Q: The target is a PTS EIIA type-2 domain-containing protein from Enterococcus: MDIGQLIDERFILFDEQIRTKEELFTQASVLFESSGVISNIKKYKNDLFRREKQTSTGIEDHFGIPHAKSKAVLRPAIAFVKSSPITDYQAIDGTAVTYSFVIAVPEKSTDDHLIILSNLARLLMHEGFRNAVKKAEDASDIINNIQSNQSEKREPV

The starting design is a 76-residue minibinder: GKKMKLLEKIVDWLADDLADNPKYSPEKNAGLIYLVIALVYRDDFPDDSDEKLRKTSSEMLAFFNEQVAKYRKEKQ

The predicted pose of the binder on its target:
């Protein structure tokens, strides 16, 4: 699966007025609903919160990968949101999440979440990719950064 | 089972990729790898206890670092 095909300009938001986890999840849900990715904002948003309670999805260096399998998701997609630092959403290193890759996965999918998470994790392990995301000024920067850093090695699934 | 073998394959794939990155250090970067493993594990095993999640994630992190060392030696 080419995760560069799961994100496009409609799913990319730069919004400094987003300052809470609730605002982040709401805005990501709105982006997905307006593009036909999800059928129900409330259901998907509640599933994001439910997943977050199981294990925090804030990872490191101001990055988060909030995600949920949900009956509301009609097809897999990735949103990117650059917000203000979200103080009620902290990564394991104590940094406030500011760069979020929000992932929508259909509930009946067997392996899509593994493929998407594995590919994003691989990218996020490289400081160069994280720095390029932090310097990004528009949607095309984000899309280009993902495309130029895709692994040529075959994924295990 | 099959899910655990898949997790091992994912971890090995990540280690092979990271072995080519000279900036990766187990001492400096273990937390990120552990978190990624734990997130993937919890998605596939939502009902397992927190204790089992932590134990399995720690074992997978040890396996990951072993594989990075292996791949780095093979590429010398």

How does it sit on the target?

A: All structures and outcomes here are computed predictions about the interface, not measurements. The binder's first helix runs past target Leu114, Arg122 and the loop from Lys153 to Pro156. Its second helix lays nonpolar side chains against target Ile59, Ile65, Ile92 and Met125, and brings an aspartate to target Arg51.

Q: Binder Ile33, in the second helix, rests on target Met125. Does p.Ile33Val give the target a stronger partner?

A: No, an equivalent one is predicted, so the starting design stays. Valine still reaches Met125, suggesting the extra carbon is dispensable.

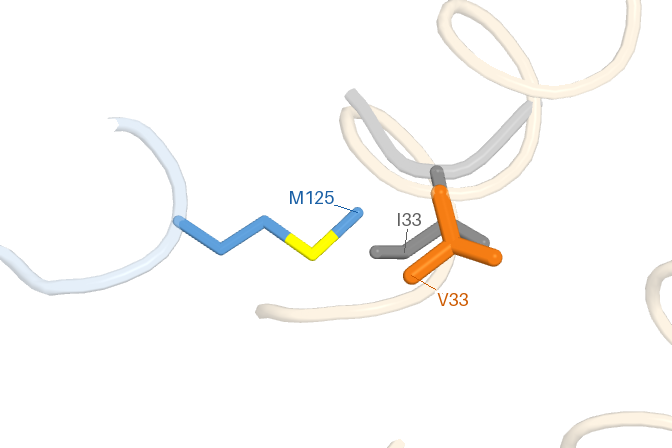
The p.Ile33Val edit beside target Met125, with the old side chain gray, the new one orange and target residues blue. Each close-up shows one of several predicted models, with close polar atoms joined by dashes; some don't hold up in repeat predictions, and the text doesn't count them.

Q: Binder Asp17, in the first helix, forms a salt bridge with target Arg122 and a hydrogen bond with His126. Is the binder improved by p.Asp17Thr?

A: It appears not; predicted binding worsens greatly. The variant cannot be placed reliably, but short, neutral threonine presumably forfeits the charge pairing.

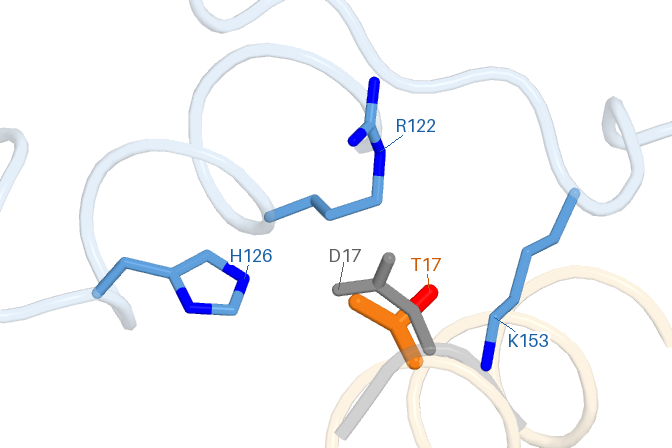
The p.Asp17Thr edit with target Arg122, His126 and Lys153.

Q: Binder loop residue Asn21 touches and hydrogen-bonds to target His126. True or false: p.Asn21Tyr would cost some binding.

A: True, a loss is predicted. The new contacts are uncertain; tyrosine may be too long to reproduce that bond.

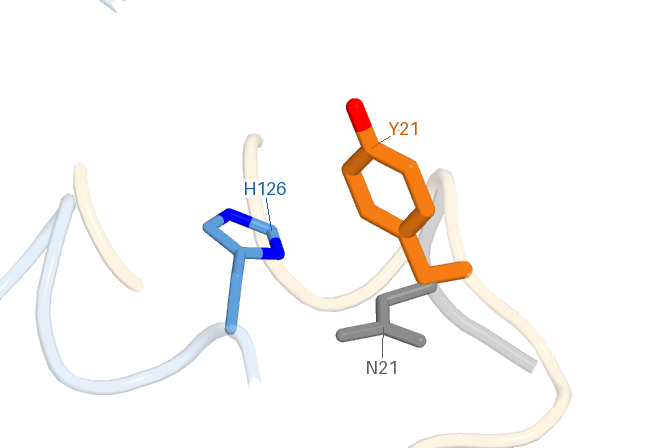
The p.Asn21Tyr edit with target His126.

Q: Binder Leu6, in the first helix, contacts target Leu114 and Val157. Does p.Leu6Phe raise, lower or preserve binding?

A: It lowers predicted binding. No dependable arrangement emerges, so a poor fit for the rigid ring is only a guess.

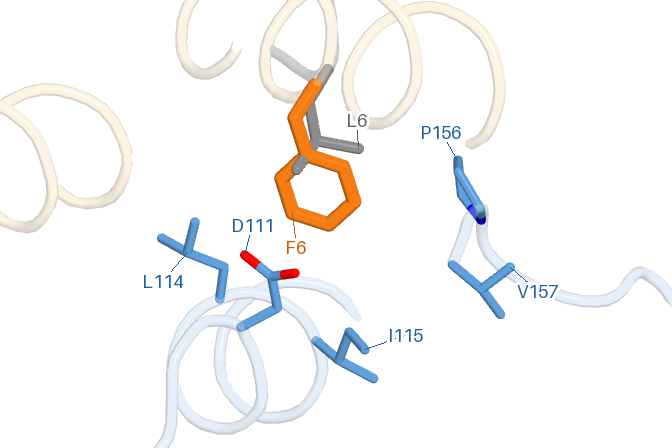
The p.Leu6Phe edit with target Asp111, Leu114 and Val157.

Q: Binder Leu32, in the second helix, lies against target Ile59, Leu124 and Met125. Is the binder worse after p.Leu32Asp?

A: Yes, it is predicted to bind far worse. Its placement is unresolved, but burying a charge among those nonpolar side chains is probably costly.

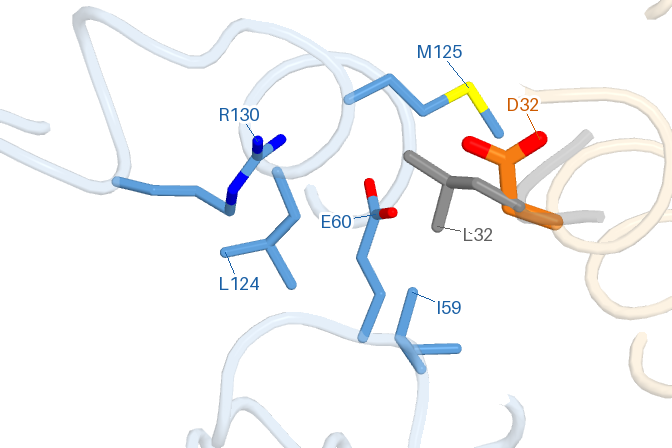
The p.Leu32Asp edit with target Ile59, Glu60, Leu124 and Met125.

Q: One turn along, binder Leu35 meets target Ile59 and Ile92. Is p.Leu35Ala likely to make the binder stickier?

A: Yes, it is predicted to be far stickier, and becomes the best design so far. Alanine keeps both contacts, while binder Ile10, Leu18 and Tyr34 gain contacts with target Val157, His126 and Ile92, respectively. The smaller side chain may let both helices settle closer.

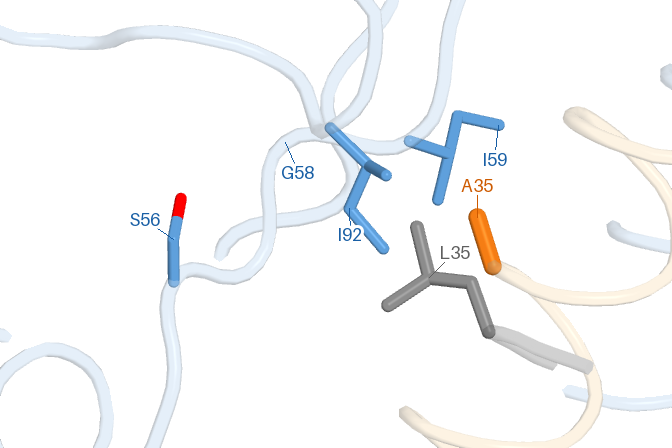
The p.Leu35Ala edit with target Gly58, Ile59 and Ile92.

Q: In that design's second helix, Leu39 touches target Thr57, Ile65, His67 and Leu117, and its backbone hydrogen-bonds to Arg51. Does p.Leu39Ile give the target a stronger partner?

A: Yes, a stronger one is predicted, and the edit is carried forward. Isoleucine keeps the backbone bond and the Thr57 and Ile65 contacts, while binder Leu32 shifts from target Ile59 to Leu124 and Arg130. Branching nearer the backbone may fit better, though the contacts alone do not explain the gain.

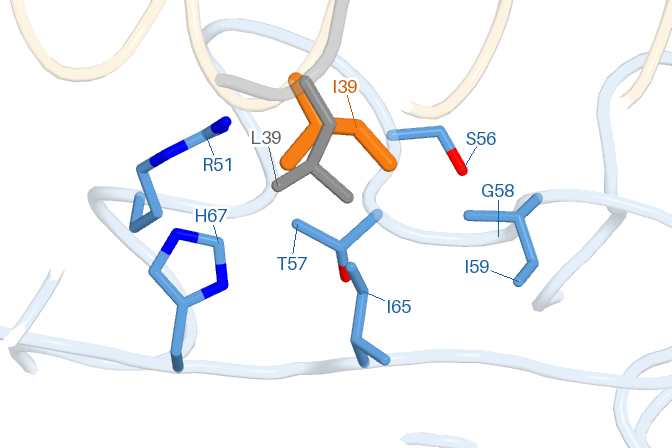
The p.Leu39Ile edit with target Arg51, Thr57, Ile65 and His67.

Q: Binder loop residue Tyr24 has no consistent contact with the target. Is the binder improved by p.Tyr24Phe?

A: It appears not; predicted binding hardly changes, and tyrosine stays. Phenylalanine only grazes target Met125, so the hydroxyl seems unimportant here.

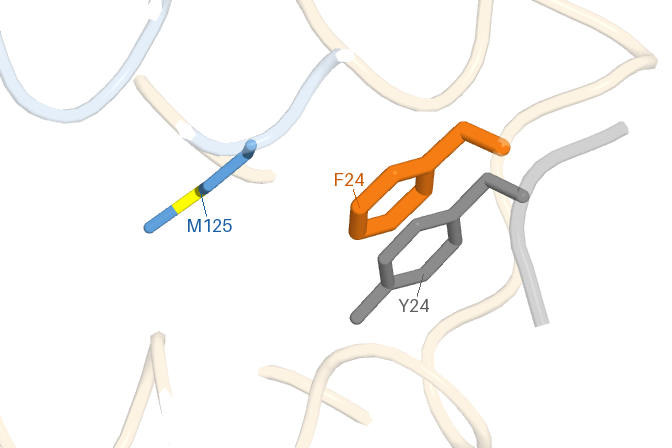
The p.Tyr24Phe edit with target Met125.

Q: Binder Ile10, in the first helix, sits against target Leu114 and Pro156. True or false: p.Ile10Tyr would cost some binding.

A: False; predicted binding is retained, though the edit is not kept. Tyrosine adds contacts with target Ile115 and Ser118 and a hydrogen bond to the Pro156 backbone. The cost of stripping water from its hydroxyl may offset these additions.

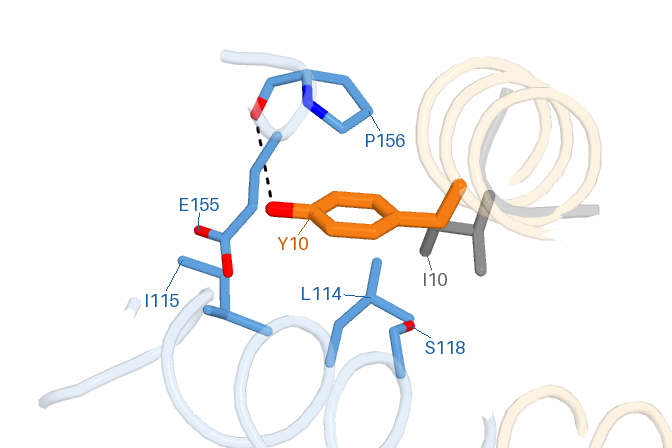
The p.Ile10Tyr edit with target Leu114, Ile115, Ser118 and Pro156.

Q: Binder Asp43, in the second helix, forms a salt bridge with target Arg51, hydrogen-bonds to His67 and touches His113. Does p.Asp43Tyr raise, lower or preserve binding?

A: It lowers computed binding. The ring meets target Lys69, His113, Leu114 and Leu117, but both polar links disappear, as does binder Ile39's backbone bond to Arg51. Extra packing apparently cannot replace that network.

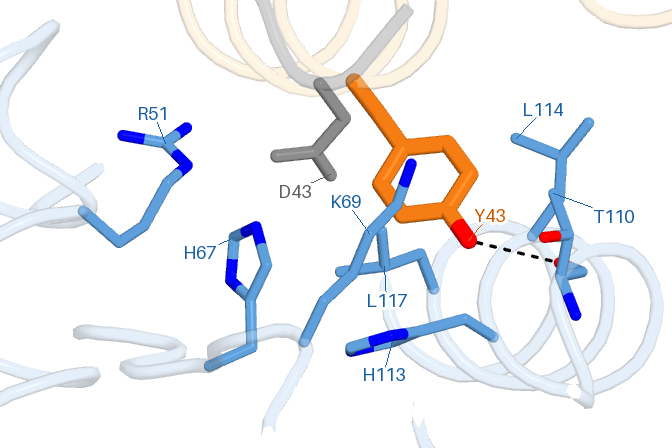
The p.Asp43Tyr edit with target Arg51, His67, Lys69 and His113.

Q: Binder Lys9, in the first helix, touches target Pro156, and binder Val40, in the second, touches target Leu114. Is the binder worse after p.Lys9Leu/p.Val40Phe than the best design so far?

A: Yes, it is predicted to bind worse. Leucine just brushes Pro156, phenylalanine meets target Leu117 and Ser118, and binder Asp16 loses its salt bridge with target Lys153. The helices may be displaced, and either edit could be responsible.

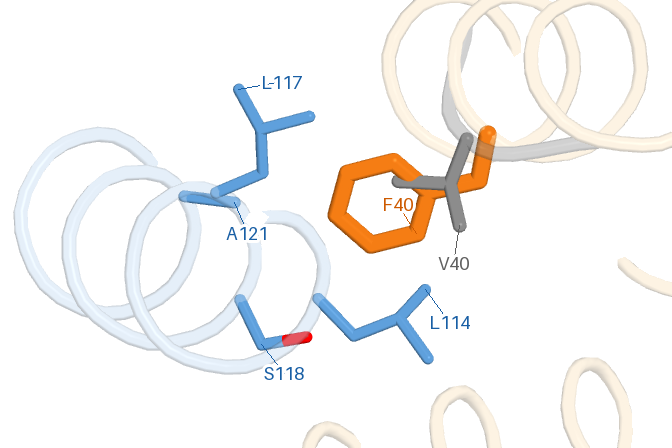
The p.Val40Phe edit with target Leu114, Leu117 and Ser118.

Q: Back at binder Asp43, paired with target Arg51 and His67, is p.Asp43Arg likely to make the binder stickier?

A: No, it is expected to be far less sticky. No trustworthy placement emerges, but a long, positive side chain would plausibly repel Arg51.

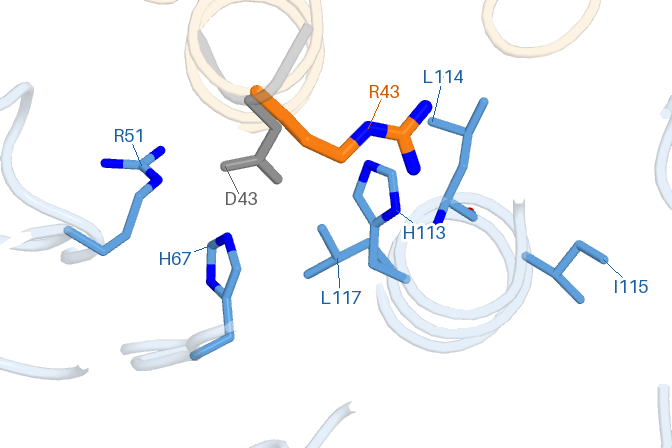
The p.Asp43Arg variant laid onto the earlier design's pose, with target Arg51, His67 and His113.

Q: Binder Trp13, in the first helix, spans target Ser118, Asn119, Arg122 and Arg154 through Pro156, hydrogen-bonding to the backbone of Lys153 and Arg154. Is the binder improved by p.Trp13Asn?

A: It appears not; modelled binding worsens. Asparagine makes no lasting contact, and neighboring binder residues release target Pro156 and a salt bridge to Lys153. The broad ring probably helps hold that loop.

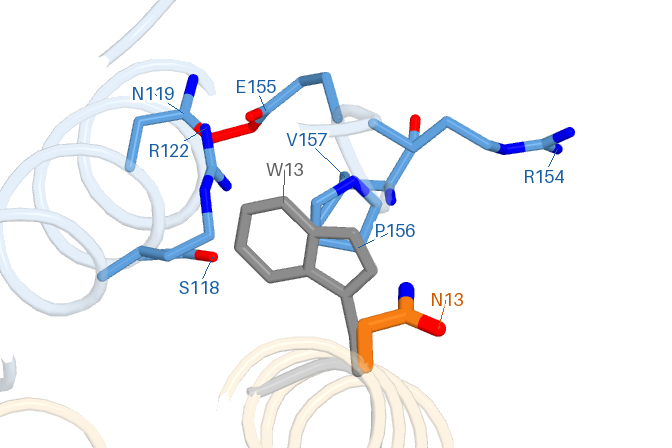
The p.Trp13Asn edit with target Ser118, Arg122, Arg154 and Pro156.

Q: True or false: p.Asp43Phe, replacing the binder's partner for target Arg51 and His67, would cost some binding.

A: True, the prediction shows a loss. Phenylalanine lies against target His67, Lys69, His113 and Leu117 but, like tyrosine, supplies no negative charge for Arg51, which likely explains the drop.

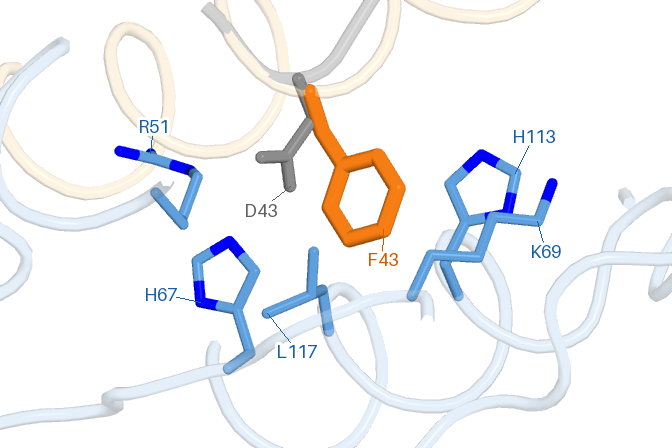
The p.Asp43Phe edit with target Arg51, His67, Lys69 and His113.

Q: Binder Lys75, in the third helix, has no stable target contact in the best design so far. Does p.Lys75Met raise, lower or preserve binding?

A: It preserves predicted binding, and lysine stays. Methionine finds no regular partner either, probably because the position is peripheral.

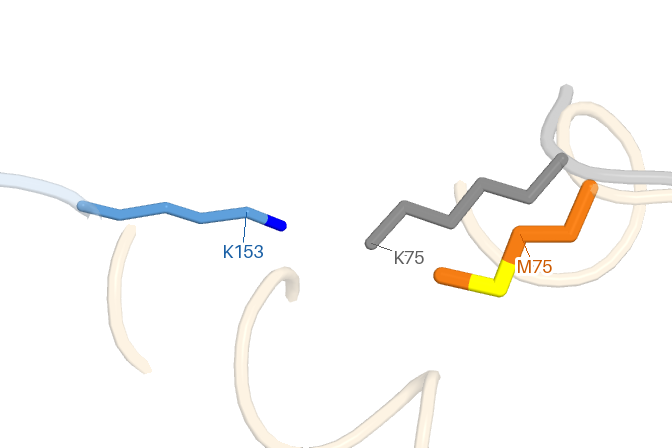
The p.Lys75Met edit with target Lys153.

Q: Binder Leu32 now touches target Glu60, Leu124, Met125 and Arg130, with a backbone hydrogen bond to Glu60. Is the binder worse after p.Leu32Ala?

A: No, it is predicted to bind about the same, and leucine stays. Alanine retains the backbone bond and the Glu60 and Met125 contacts. This suggests aspartate's earlier problem is its charge, perhaps worsened by nearby Glu60, more than its size.

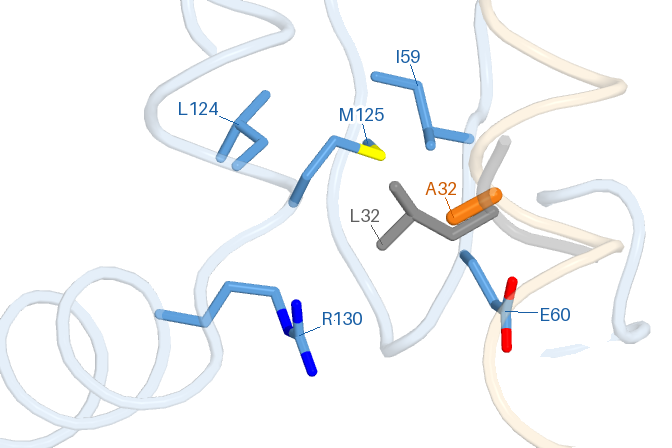
The p.Leu32Ala edit with target Glu60, Leu124, Met125 and Arg130.

Q: Binder Leu6 contacts target Leu114 and Val157, while binder Trp13 bridges the target's Arg122 helix and Pro156 loop. Is p.Leu6Gln/p.Trp13Phe likely to make the binder stickier?

A: No, predicted binding is about unchanged, and neither edit is kept. Glutamine holds Leu114 and hydrogen-bonds to target Asp111. Phenylalanine loses tryptophan's hydrogen bonds but still covers target Ser118, Arg122, Glu155 and Pro156. A smaller ring may suffice, or the edits may offset each other.

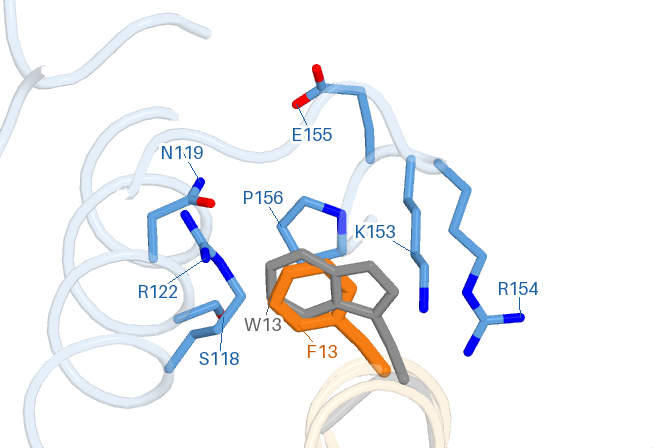
The p.Trp13Phe edit with target Ser118, Arg122, Glu155 and Pro156.

Q: Binder Gly31, in the second helix, skims target Glu60 and Ile92, and binder Trp13 still bridges helix and loop. Does p.Trp13His/p.Gly31Tyr give the target a stronger partner?

A: No, a much weaker one is predicted. Histidine scarcely reaches target Arg122, tyrosine meets target Glu60 and Asp93, and the first helix releases target Pro156. Lost coverage, added bulk or both could be responsible.

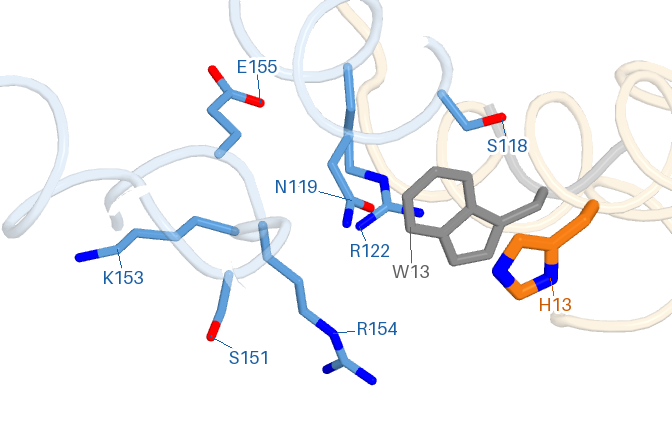
The p.Trp13His edit with target Ser118, Arg122, Lys153 and Arg154.

Q: Binder Ile33 rests on target Met125, and binder Lys75 lacks a regular partner. Is the binder improved by p.Ile33Thr/p.Lys75Arg?

A: It appears so; predicted binding improves, and both edits are kept. Threonine still touches Met125, arginine sits near the like-charged target Lys153, and binder Asp44 gains contact with target Leu114. These contacts offer no clear explanation, and neither edit can be credited alone.

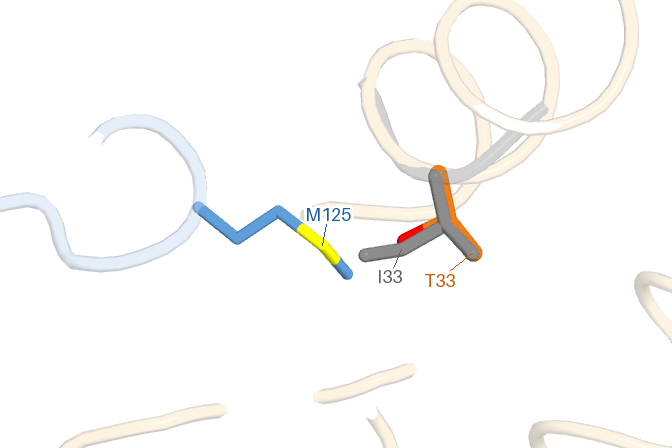
The p.Ile33Thr edit with target Met125.

Q: Which design is best overall?

A: The one carrying p.Ile33Thr/p.Leu35Ala/p.Leu39Ile/p.Lys75Arg, predicted to bind far better than the start: GKKMKLLEKIVDWLADDLADNPKYSPEKNAGLTYAVIAIVYRDDFPDDSDEKLRKTSSEMLAFFNEQVAKYRKERQ

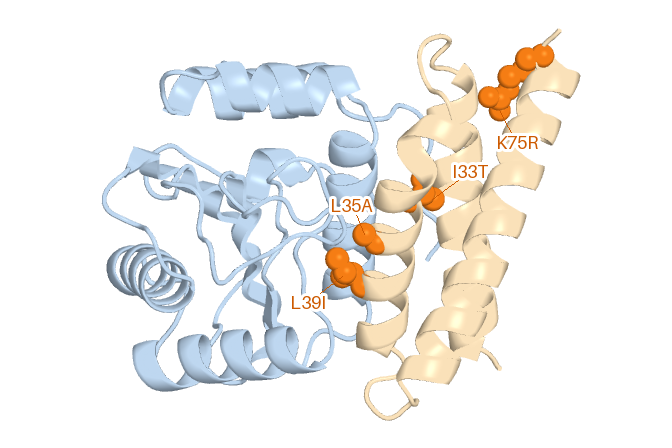
The whole final complex, with the target pale blue, the binder pale orange and side chains that differ from the start as orange spheres.

Q: What does this target want from a binder?

A: The predictions favor acidic side chains at binder positions 17 and 43, each facing a target arginine and histidine, with binder Asn21 bonding to target His126. They favor a broad aromatic ring at position 13, between the target's helix and loop. Along the second helix, fit seems to matter more than bulk: alanine suits position 35, against target Ile59 and Ile92, and isoleucine suits position 39, against target Thr57 and Ile65. Binder Thr33 and Arg75 are favored as a pair, while position 32 accepts leucine or alanine beside target Met125.

The predictions argue against aspartate at binder position 32, aromatic or positive residues at 43, threonine at 17, a small polar residue at 13, phenylalanine at 6 and tyrosine at 21. Overall, they favor keeping the charge pairs intact and refining the nonpolar fit between them.